# A Nanobody Meets a RelE/ParE Family Toxin

The target is a toxin of the RelE/ParE family, from a type II toxin-antitoxin system of Actinomycetota.

Target sequence: MGRGRGRIAQPLSVTRRVIIRPAAEQDITDAVDWYAGRAPEQIGRFLDELAAAVTRSAESPRLFRTVHREVRRAALRVFPYFVWFVLDDDADLVRVIAVTHYRRDPAVVRSRLEG

Starting nanobody, numbered sequentially along the chain shown: EVQLVESGGGLVQPGGSLRLSCAASGRTSDVFLFAWFRQAPGQEREFVAGIIERNGITLYADSVRGRFTNSRDNSKNTLYLQMNSLRAEDTAVYYCAAGDIQGFINISFFASGGYWGQGTLVTVSS

The two are predicted to dock like this:
Amino acid sequence: MGRGRGRIAQPLSVTRRVIIRPAAEQDITDAVDWYAGRAPEQIGRFLDELAAAVTRSAESPRLFRTVHREVRRAALRVFPYFVWFVLDDDADLVRVIAVTHYRRDPAVVRSRLEG
Amino acid sequence: EVQLVESGGGLVQPGGSLRLSCAASGRTSDVFLFAWFRQAPGQEREFVAGIIERNGITLYADSVRGRFTNSRDNSKNTLYLQMNSLRAEDTAVYYCAAGDIQGFINISFFASGGYWGQGTLVTVSS
């Protein structure tokens, strides 16, 4: 993706619904806060790559193999973050359950599934 | 509920300038991003510029970076888009929008989770 999110790209071909769960929204907010305090110029690019990863997940979810149970993950290209999601075929829906730094213990993601 | 009212659109020559305003009212506590979108005839609505509510950081589409400046006057709860060096391809209806993080990340669903103004027409023509 040659366009950053200071250059937000519009997803044009995706018809599958995406829901970002509240815990994943908090993950994104936490990442934005972290960059705001340390490298605020990176926030636009981070959000662009995040949106692109969500778009890829919604367009072609099965290209991302399941990692644990039904959970799949998509990596951002430059930033060291995963988008963790599940595919709900019955509702033609992708649910983003977590957005985590590569160093974060994946047990956090598993706990969001187990409840 | 958030209400958004845009103003400042008009006819301008290429190379000219306009400043758009968006008066925001209501409850903004759940807003992640205030944004400007635009829609040319026969085209899909596209992101132009945004301000992240919690930290004031501005975002720009590549097509407008360096020419447009997005800002917010918190005392008046008003958003501005200063548009300089206007080009014919900037001709569009410009919309002010407010949305949560889901609407921003997944723009195809933005309308279901966001608030929109009625739009203001900008025409760039010689």

No binding effect described here has been measured; each one, like every structure, is a computational prediction.

## CDR3 along the target's strand and helix

What are p.Ile105Asn and p.Phe109Leu, made together, likely to do to binding? The starting nanobody is the best design so far. Its Ile105, in CDR3, sits against the target's Ile20, Leu50 and Val54, a greasy patch shared by a strand and a helix. Phe109, further along the loop, only grazes the target's Arg16.

Result: Likely diminish it, and by a wide margin. The model no longer settles on a trustworthy placement for the binder, so there are no new contacts to read. Asparagine is polar, and a plausible reason is that it suits this oily patch poorly. The starting design stays the best so far.

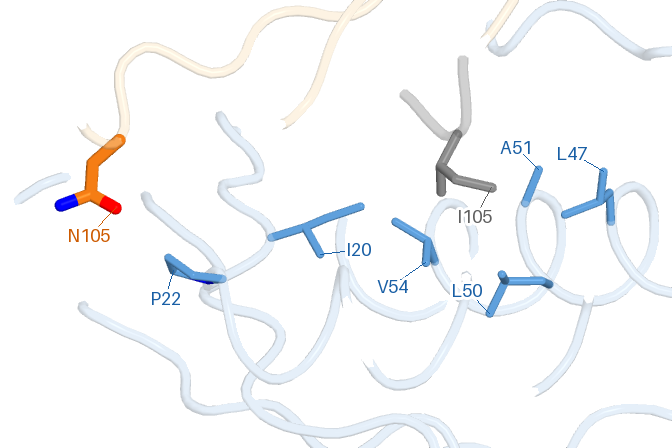
Close-up of p.Ile105Asn laid onto the earlier design's pose, with the old side chain gray, the new one orange and the target's Ile20, Pro22, Leu47, Leu50, Ala51 and Val54 blue. Only one of the repeated predictions is pictured each time, with dashes for its possible hydrogen bonds; only those that persist from model to model count as bonds in the text.

How would you describe the impact of p.Gln102Met with p.Ile107Thr on binding? Gln102, in CDR3, lies along the target's strand. Its side chain hydrogen-bonds to the backbone of the target's Val18 and Ile20, and it also rests on Ile19 and Ile20. Ile107 has only a slight touch on the target's Ile8.

Result: Negative, most likely, and plainly so. The binder takes up a different pose, in which Met102 keeps its contact with the target's Ile20 but makes no hydrogen bond, and Thr107 holds no lasting contact. Methionine's side chain cannot replace glutamine's hydrogen bonds, which may be part of the cost. The swaps are not kept.

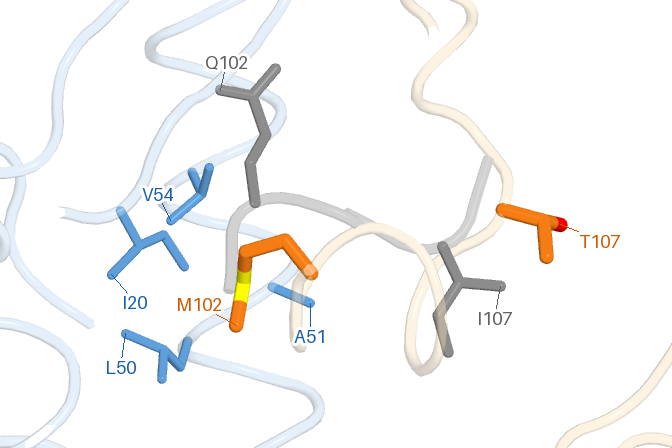
Close-up of p.Gln102Met and p.Ile107Thr, the old binder laid onto the new pose, with the target's Ile20, Leu50, Ala51 and Val54.

## CDR2 and CDR1 over the target's helices

Label the p.Arg54Tyr plus p.Asn55Val variant as gain, loss or neutral with respect to binding. Arg54, in CDR2, forms a salt bridge with the target's Asp33 and lies against Thr29 on the same helix. Its neighbor Asn55 makes only light contact with the target's Val32 and Ala36.

Result: Loss, by prediction, and a large one. No reliable pose emerges, so the new contacts are unknown. Tyrosine carries no positive charge to pair with Asp33, which probably matters, though Asn55 changes in the same round. The best design so far is unchanged.

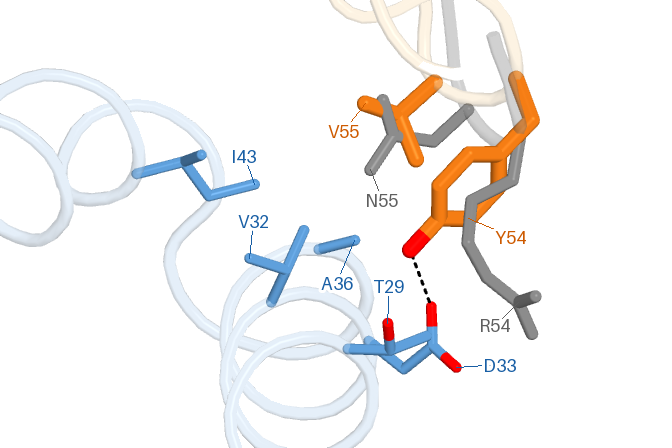
Close-up of p.Arg54Tyr and p.Asn55Val, with the target's Thr29, Val32, Asp33, Ala36 and Ile43.

Indicate whether p.Phe32Tyr with p.Arg54Glu raises, lowers or preserves binding to the target. Phe32, in CDR1, sits against the target's Leu47. Arg54 is still the partner of Asp33.

Result: Lowers it, the model expects, and severely. Again the binder cannot be placed with confidence. Glutamate has the same negative charge as the target's Asp33, so repulsion probably replaces attraction. This round alone cannot say what Tyr32 contributes. Neither swap is carried forward.

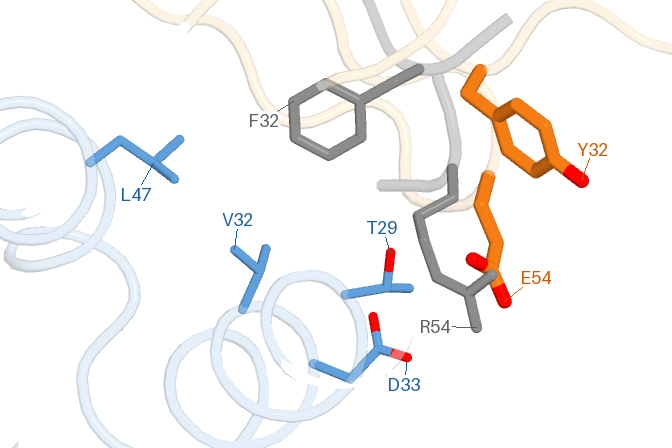
Close-up of p.Arg54Glu and p.Phe32Tyr, with the target's Thr29, Val32, Asp33 and Leu47.

What's p.Phe32Tyr likely to do to binding when it comes with p.Ile107Met instead? As before, Phe32 rests on the target's Leu47, and Ile107 grazes Ile8.

Result: Likely nothing. The pose shifts: Tyr32 now lightly touches the target's Thr29 and Val32, and Met107 has no steady partner. Tyrosine keeps the aromatic ring, which may be why the change is tolerated. With no predicted gain, the starting design remains the best so far.

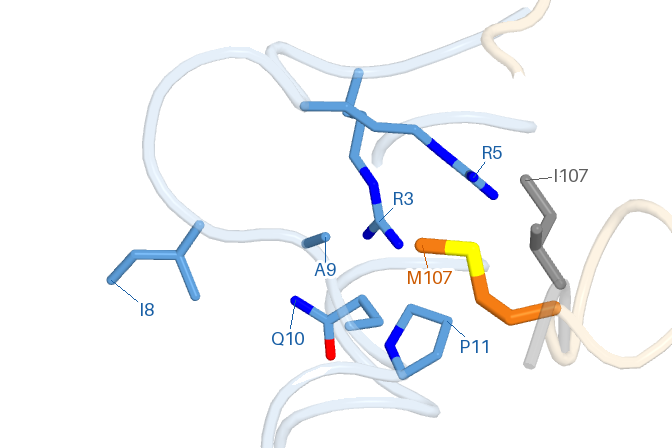
Close-up of p.Ile107Met, with the target's Arg3, Arg5, Ile8, Ala9, Gln10 and Pro11.

How would you describe the impact of p.Ile57Leu with p.Phe104Ile on binding? Ile57, in CDR2, nestles against the target's Ala36 and Ile43. Phe104, in CDR3, meets the target's Leu47, the residue that Phe32 also contacts.

Result: Negative, most likely, and strongly so. The pose is too uncertain to give contacts. Leucine is about as large and greasy as isoleucine, so the missing aromatic ring at 104 is one possible cause, but the round does not separate the two swaps. Both are dropped.

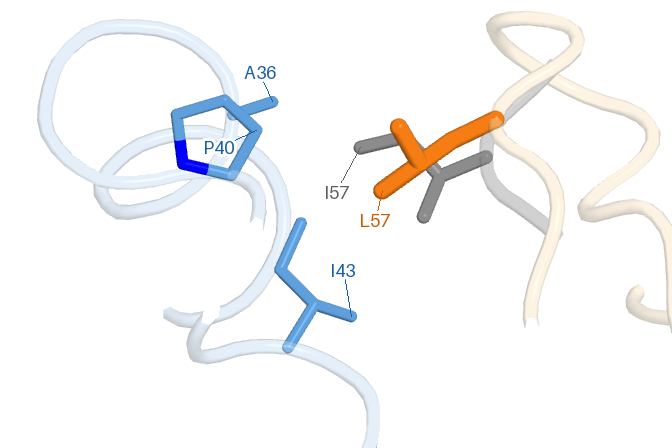
Close-up of p.Ile57Leu, with the target's Ala36, Pro40 and Ile43.

## Across all three loops

Label the p.Ile101Leu plus p.Asn106Thr variant as gain, loss or neutral with respect to binding. Both positions are in CDR3. Ile101 lies against the target's Glu25 and Ile28 on a helix. Asn106 sits beside Val18 on the strand, and its side chain hydrogen-bonds to that residue's backbone.

Result: Gain, by prediction, and a clear one. After a shift in pose, Leu101 meets the same two target residues, while Thr106 still rests on Val18 but without the hydrogen bond. The listed contacts do not explain the improvement, and the credit cannot be divided. Both swaps are carried forward, and this variant becomes the best design so far.

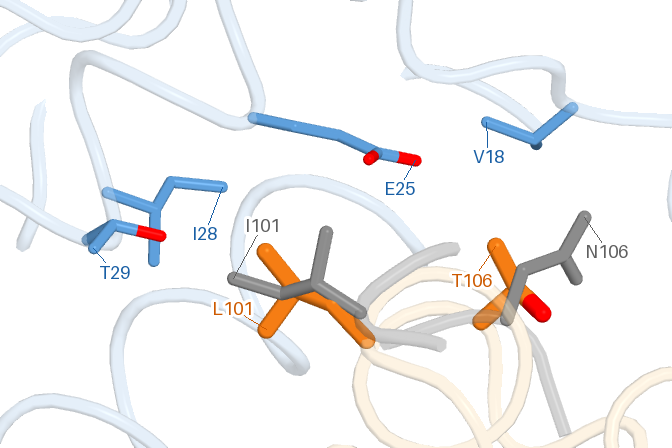
Close-up of p.Ile101Leu and p.Asn106Thr, with the target's Val18, Glu25, Ile28 and Thr29.

Indicate whether p.Phe32Met with p.Arg54His raises, lowers or preserves binding to the target. In the new best design, Phe32 still contacts the target's Leu47, and Arg54 still pairs with Asp33 beside Thr29.

Result: Lowers it, according to the model, and by a lot. The binder's position becomes unreliable. Histidine is mostly uncharged at neutral pH, so a weaker pull on Asp33 is a reasonable suspect, with Met32 a possible contributor. The best design so far keeps Phe32 and Arg54.

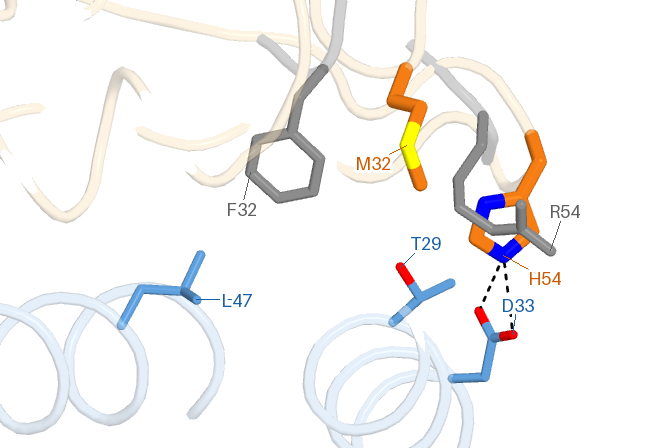
Close-up of p.Arg54His and p.Phe32Met, with the target's Thr29, Asp33 and Leu47.

What are p.Arg54Tyr and p.Leu101Lys likely to do to binding? Arg54 holds its salt bridge to the target's Asp33, and the recently introduced Leu101 covers Glu25 and Ile28.

Result: Likely diminish it, heavily. No dependable pose is left to inspect. Tyr54 again lacks the charge to answer Asp33, which may account for much of the drop. The effect of Lys101 cannot be isolated. Nothing changes in the best design so far.

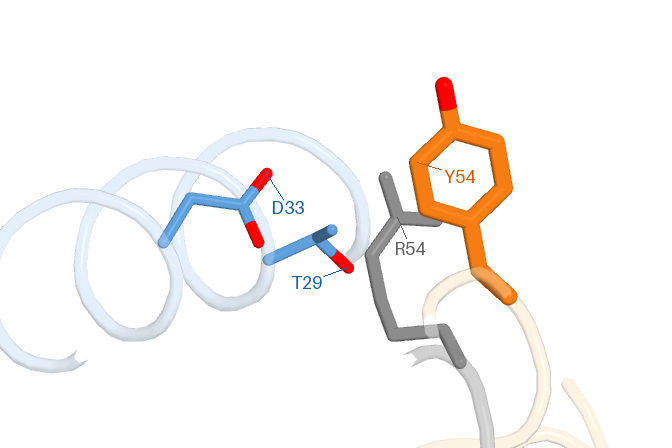
Close-up of p.Arg54Tyr, with the target's Thr29 and Asp33.

How would you describe the impact of p.Asn55Trp with p.Thr106Ser on binding? Asn55, in CDR2, lightly touches the target's Val32, Asp33 and Ala36. Thr106, in CDR3, rests on Val18.

Result: Negative, most likely, and the predicted drop is large. The model offers no firm placement. Tryptophan is far bulkier than asparagine and may not fit where the original contact was so light, though Ser106 could also contribute. The variant is set aside.

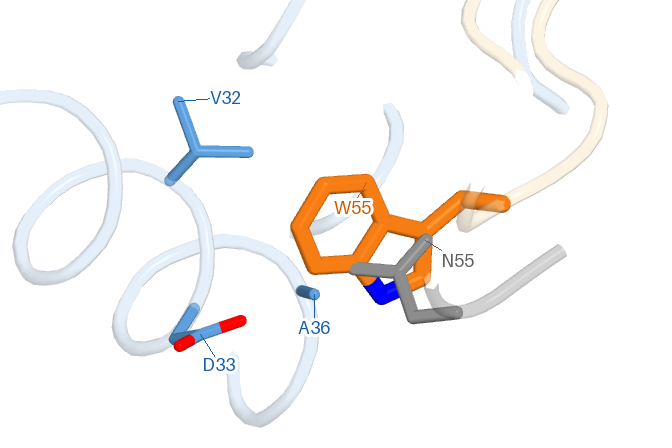
Close-up of p.Asn55Trp, with the target's Val32, Asp33 and Ala36.

Label the p.Ile57Ser plus p.Phe110Gly variant as gain, loss or neutral with respect to binding. Ile57 covers the target's Ala36 and Ile43. Phe110, late in CDR3, has no steady contact with the target at this stage.

Result: Loss, by prediction, of a plain size. The pose shifts, and Ser57 only skims Ala36 and Ile43. Gly110 touches nothing, and Asn55 gains a hydrogen bond to the target's Asp33 that does not rescue the design. Serine is small and polar, so it probably covers this greasy spot less well. Ile57 and Phe110 stay.

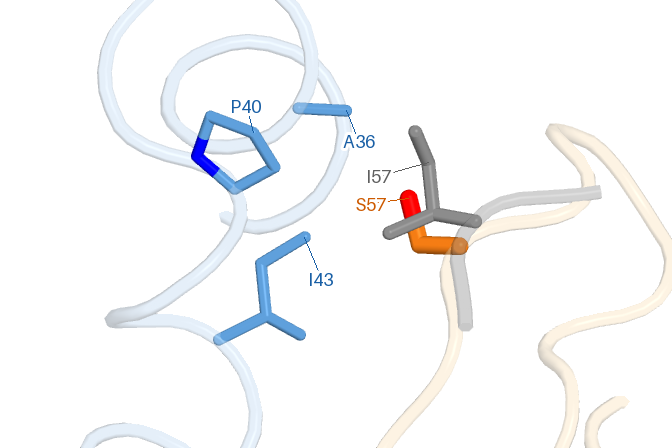
Close-up of p.Ile57Ser, with the target's Ala36, Pro40 and Ile43.

Indicate whether p.Phe32Val with p.Thr106Val raises, lowers or preserves binding to the target. Phe32 contacts the target's Leu47 from CDR1, and Thr106 contacts Val18 from CDR3.

Result: Lowers it, the model predicts, and greatly. There is no confident arrangement to examine. Valine is smaller than phenylalanine and has no ring, which may leave Leu47 poorly covered, but Val106 arrives in the same round. The best design so far stands.

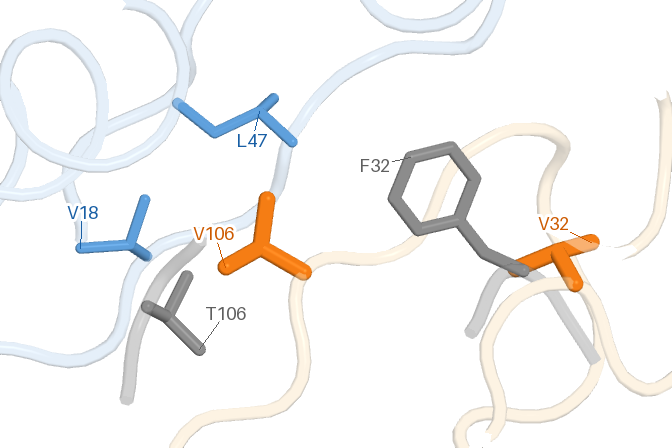
Close-up of p.Thr106Val and p.Phe32Val laid onto the earlier design's pose, with the target's Val18 and Leu47.

## The far end of CDR3, and Arg54

What are p.Phe104Trp and p.Ile107Gly likely to do to binding? Phe104 rests on the target's Leu47, while Ile107 just brushes Thr55.

Result: Likely enhance it, by a clear step. Trp104 now lies against the target's Ile8 instead of Leu47, and Gly107 lightly touches Arg7, Gln10 and Pro11. Phe110, unchanged itself, gains contact with Ala9. Tryptophan's larger aromatic surface may help, but the two swaps come as a pair and share the credit. Both are carried forward into a new best design so far.

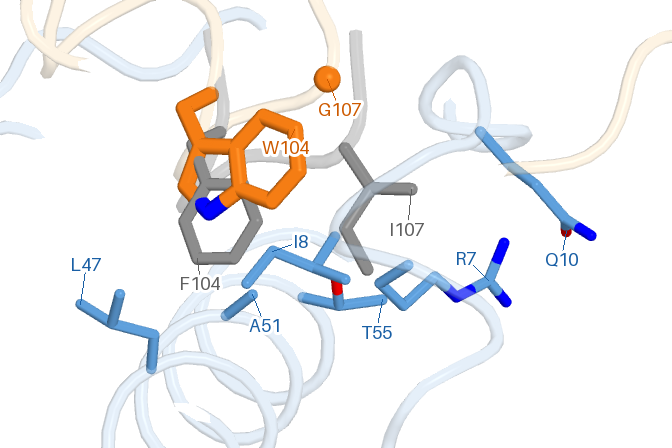
Close-up of p.Phe104Trp and p.Ile107Gly, with the target's Arg7, Ile8, Gln10, Leu47, Ala51 and Thr55.

How would you describe the impact of p.Arg54Ser with p.Trp104Ile on binding? Arg54 bridges to the target's Asp33 and lies on Thr29. Trp104 covers Ile8.

Result: Negative, most likely, and markedly so. The pose shifts, Ser54 barely reaches Asp33, Ile104 only skims Ala51, and Gln102 loses its contact with the target's Ile19. Serine has no charge to offer Asp33, a likely part of the loss alongside the missing tryptophan. Neither swap is kept.

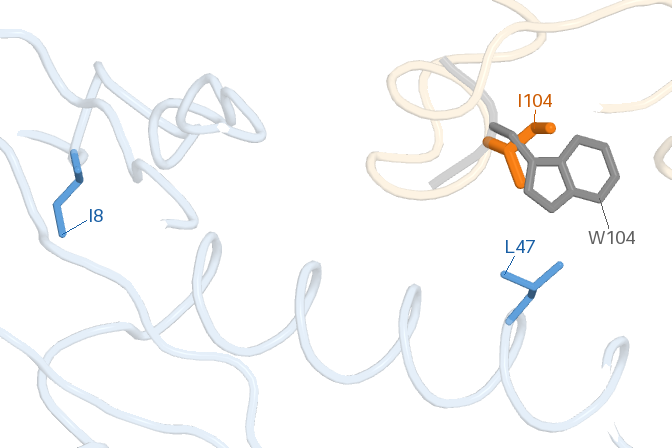
Close-up of p.Trp104Ile, with the target's Ile8 and Leu47.

Label the p.Ile105Leu plus p.Phe110Tyr variant as gain, loss or neutral with respect to binding. Ile105 fills the patch formed by the target's Ile20, Leu50 and Val54. Phe110 now covers Ala9, Gln10 and Pro11.

Result: Neutral, by prediction. Leu105 rests on the target's Leu50 and Ala51, Tyr110 keeps only Pro11, and Arg54 adds packing against Asp33. Each swap preserves the general character of the side chain, greasy at 105 and aromatic at 110, which may be why little changes. The best design so far is not replaced.

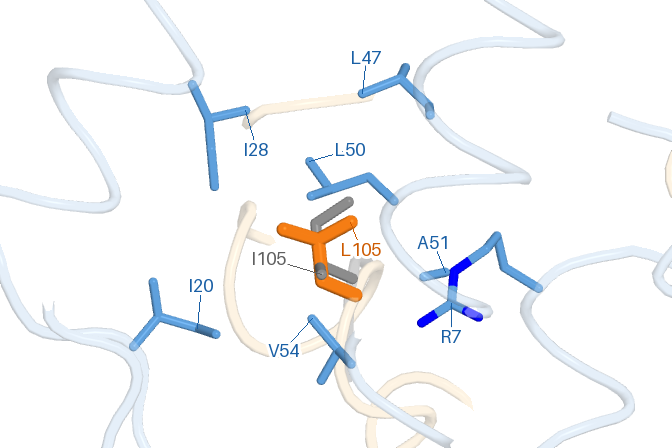
Close-up of p.Ile105Leu, with the target's Arg7, Ile20, Ile28, Leu47, Leu50, Ala51 and Val54.

Indicate whether p.Arg54Ser with p.Gly103Thr raises, lowers or preserves binding to the target. Arg54 is again the partner of Asp33, and Gly103, in CDR3, has no steady target contact.

Result: Lowers it, the model expects, by a plain amount. Ser54 barely touches Asp33, and Thr103 meets nothing. With the shifted pose, Gln102 no longer rests on the target's Ile19 and Ile20, and Trp104 leaves Ile8. Losing the charge at 54 is a likely contributor, though Thr103 may disturb the loop. The best design so far is kept.

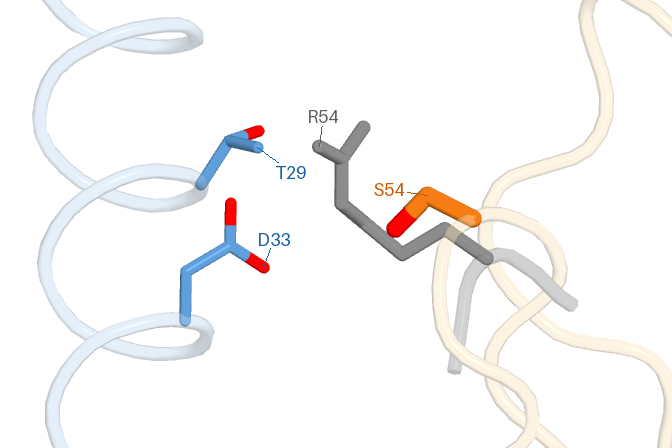
Close-up of p.Arg54Ser, with the target's Thr29 and Asp33.

## The complex as a whole

The overall best is the design with p.Ile101Leu, p.Asn106Thr, p.Phe104Trp and p.Ile107Gly. It is predicted to bind far better than the start, with moderate confidence in its modelled interface.

Final sequence: EVQLVESGGGLVQPGGSLRLSCAASGRTSDVFLFAWFRQAPGQEREFVAGIIERNGITLYADSVRGRFTNSRDNSKNTLYLQMNSLRAEDTAVYYCAAGDLQGWITGSFFASGGYWGQGTLVTVSS

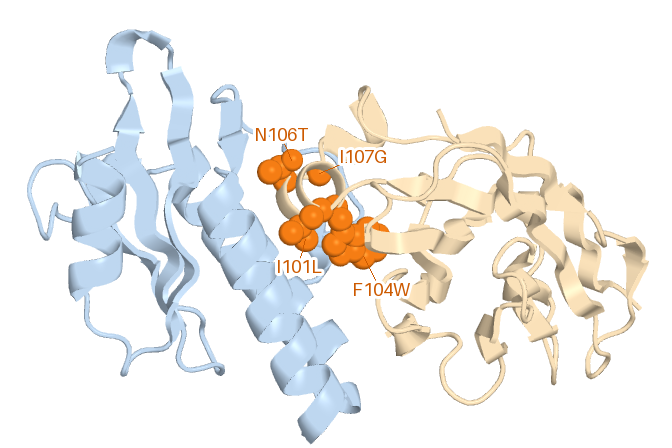
The whole final complex, target pale blue and binder pale orange, with the side chains that differ from the start shown as orange spheres.

## What this target wants from a binder

The predictions favor a positive charge at position 54, facing the target's Asp33. Tyrosine, glutamate, histidine and serine all accompany losses there, though always with a second swap.

They favor a greasy side chain at 105, against Ile20, Leu50 and Val54: leucine is tolerated alongside Tyr110, while asparagine appears in a large loss. At 57, isoleucine is the safest choice beside Ala36 and Ile43, since the leucine and serine variants both fall, each with a partner swap. Gln102 is worth keeping for its hydrogen bonding to the strand's backbone.

Aromatic residues suit several places. Position 32 accepts tyrosine in one pairing, while methionine and valine appear only in losses. Tryptophan at 104 belongs to an improved pair, and both isoleucine variants there do badly. At 110, tyrosine is tolerated and glycine accompanies a loss.

Leu101 and Thr106 improve the design together, so their separate worth is unknown. Gly107 likewise shares its credit with Trp104. At 55, where contact is light, valine and tryptophan both sit in failed pairs, so asparagine is the cautious choice. Above all, the predictions advise against giving up the charge facing Asp33 or placing polar groups in the greasy patches.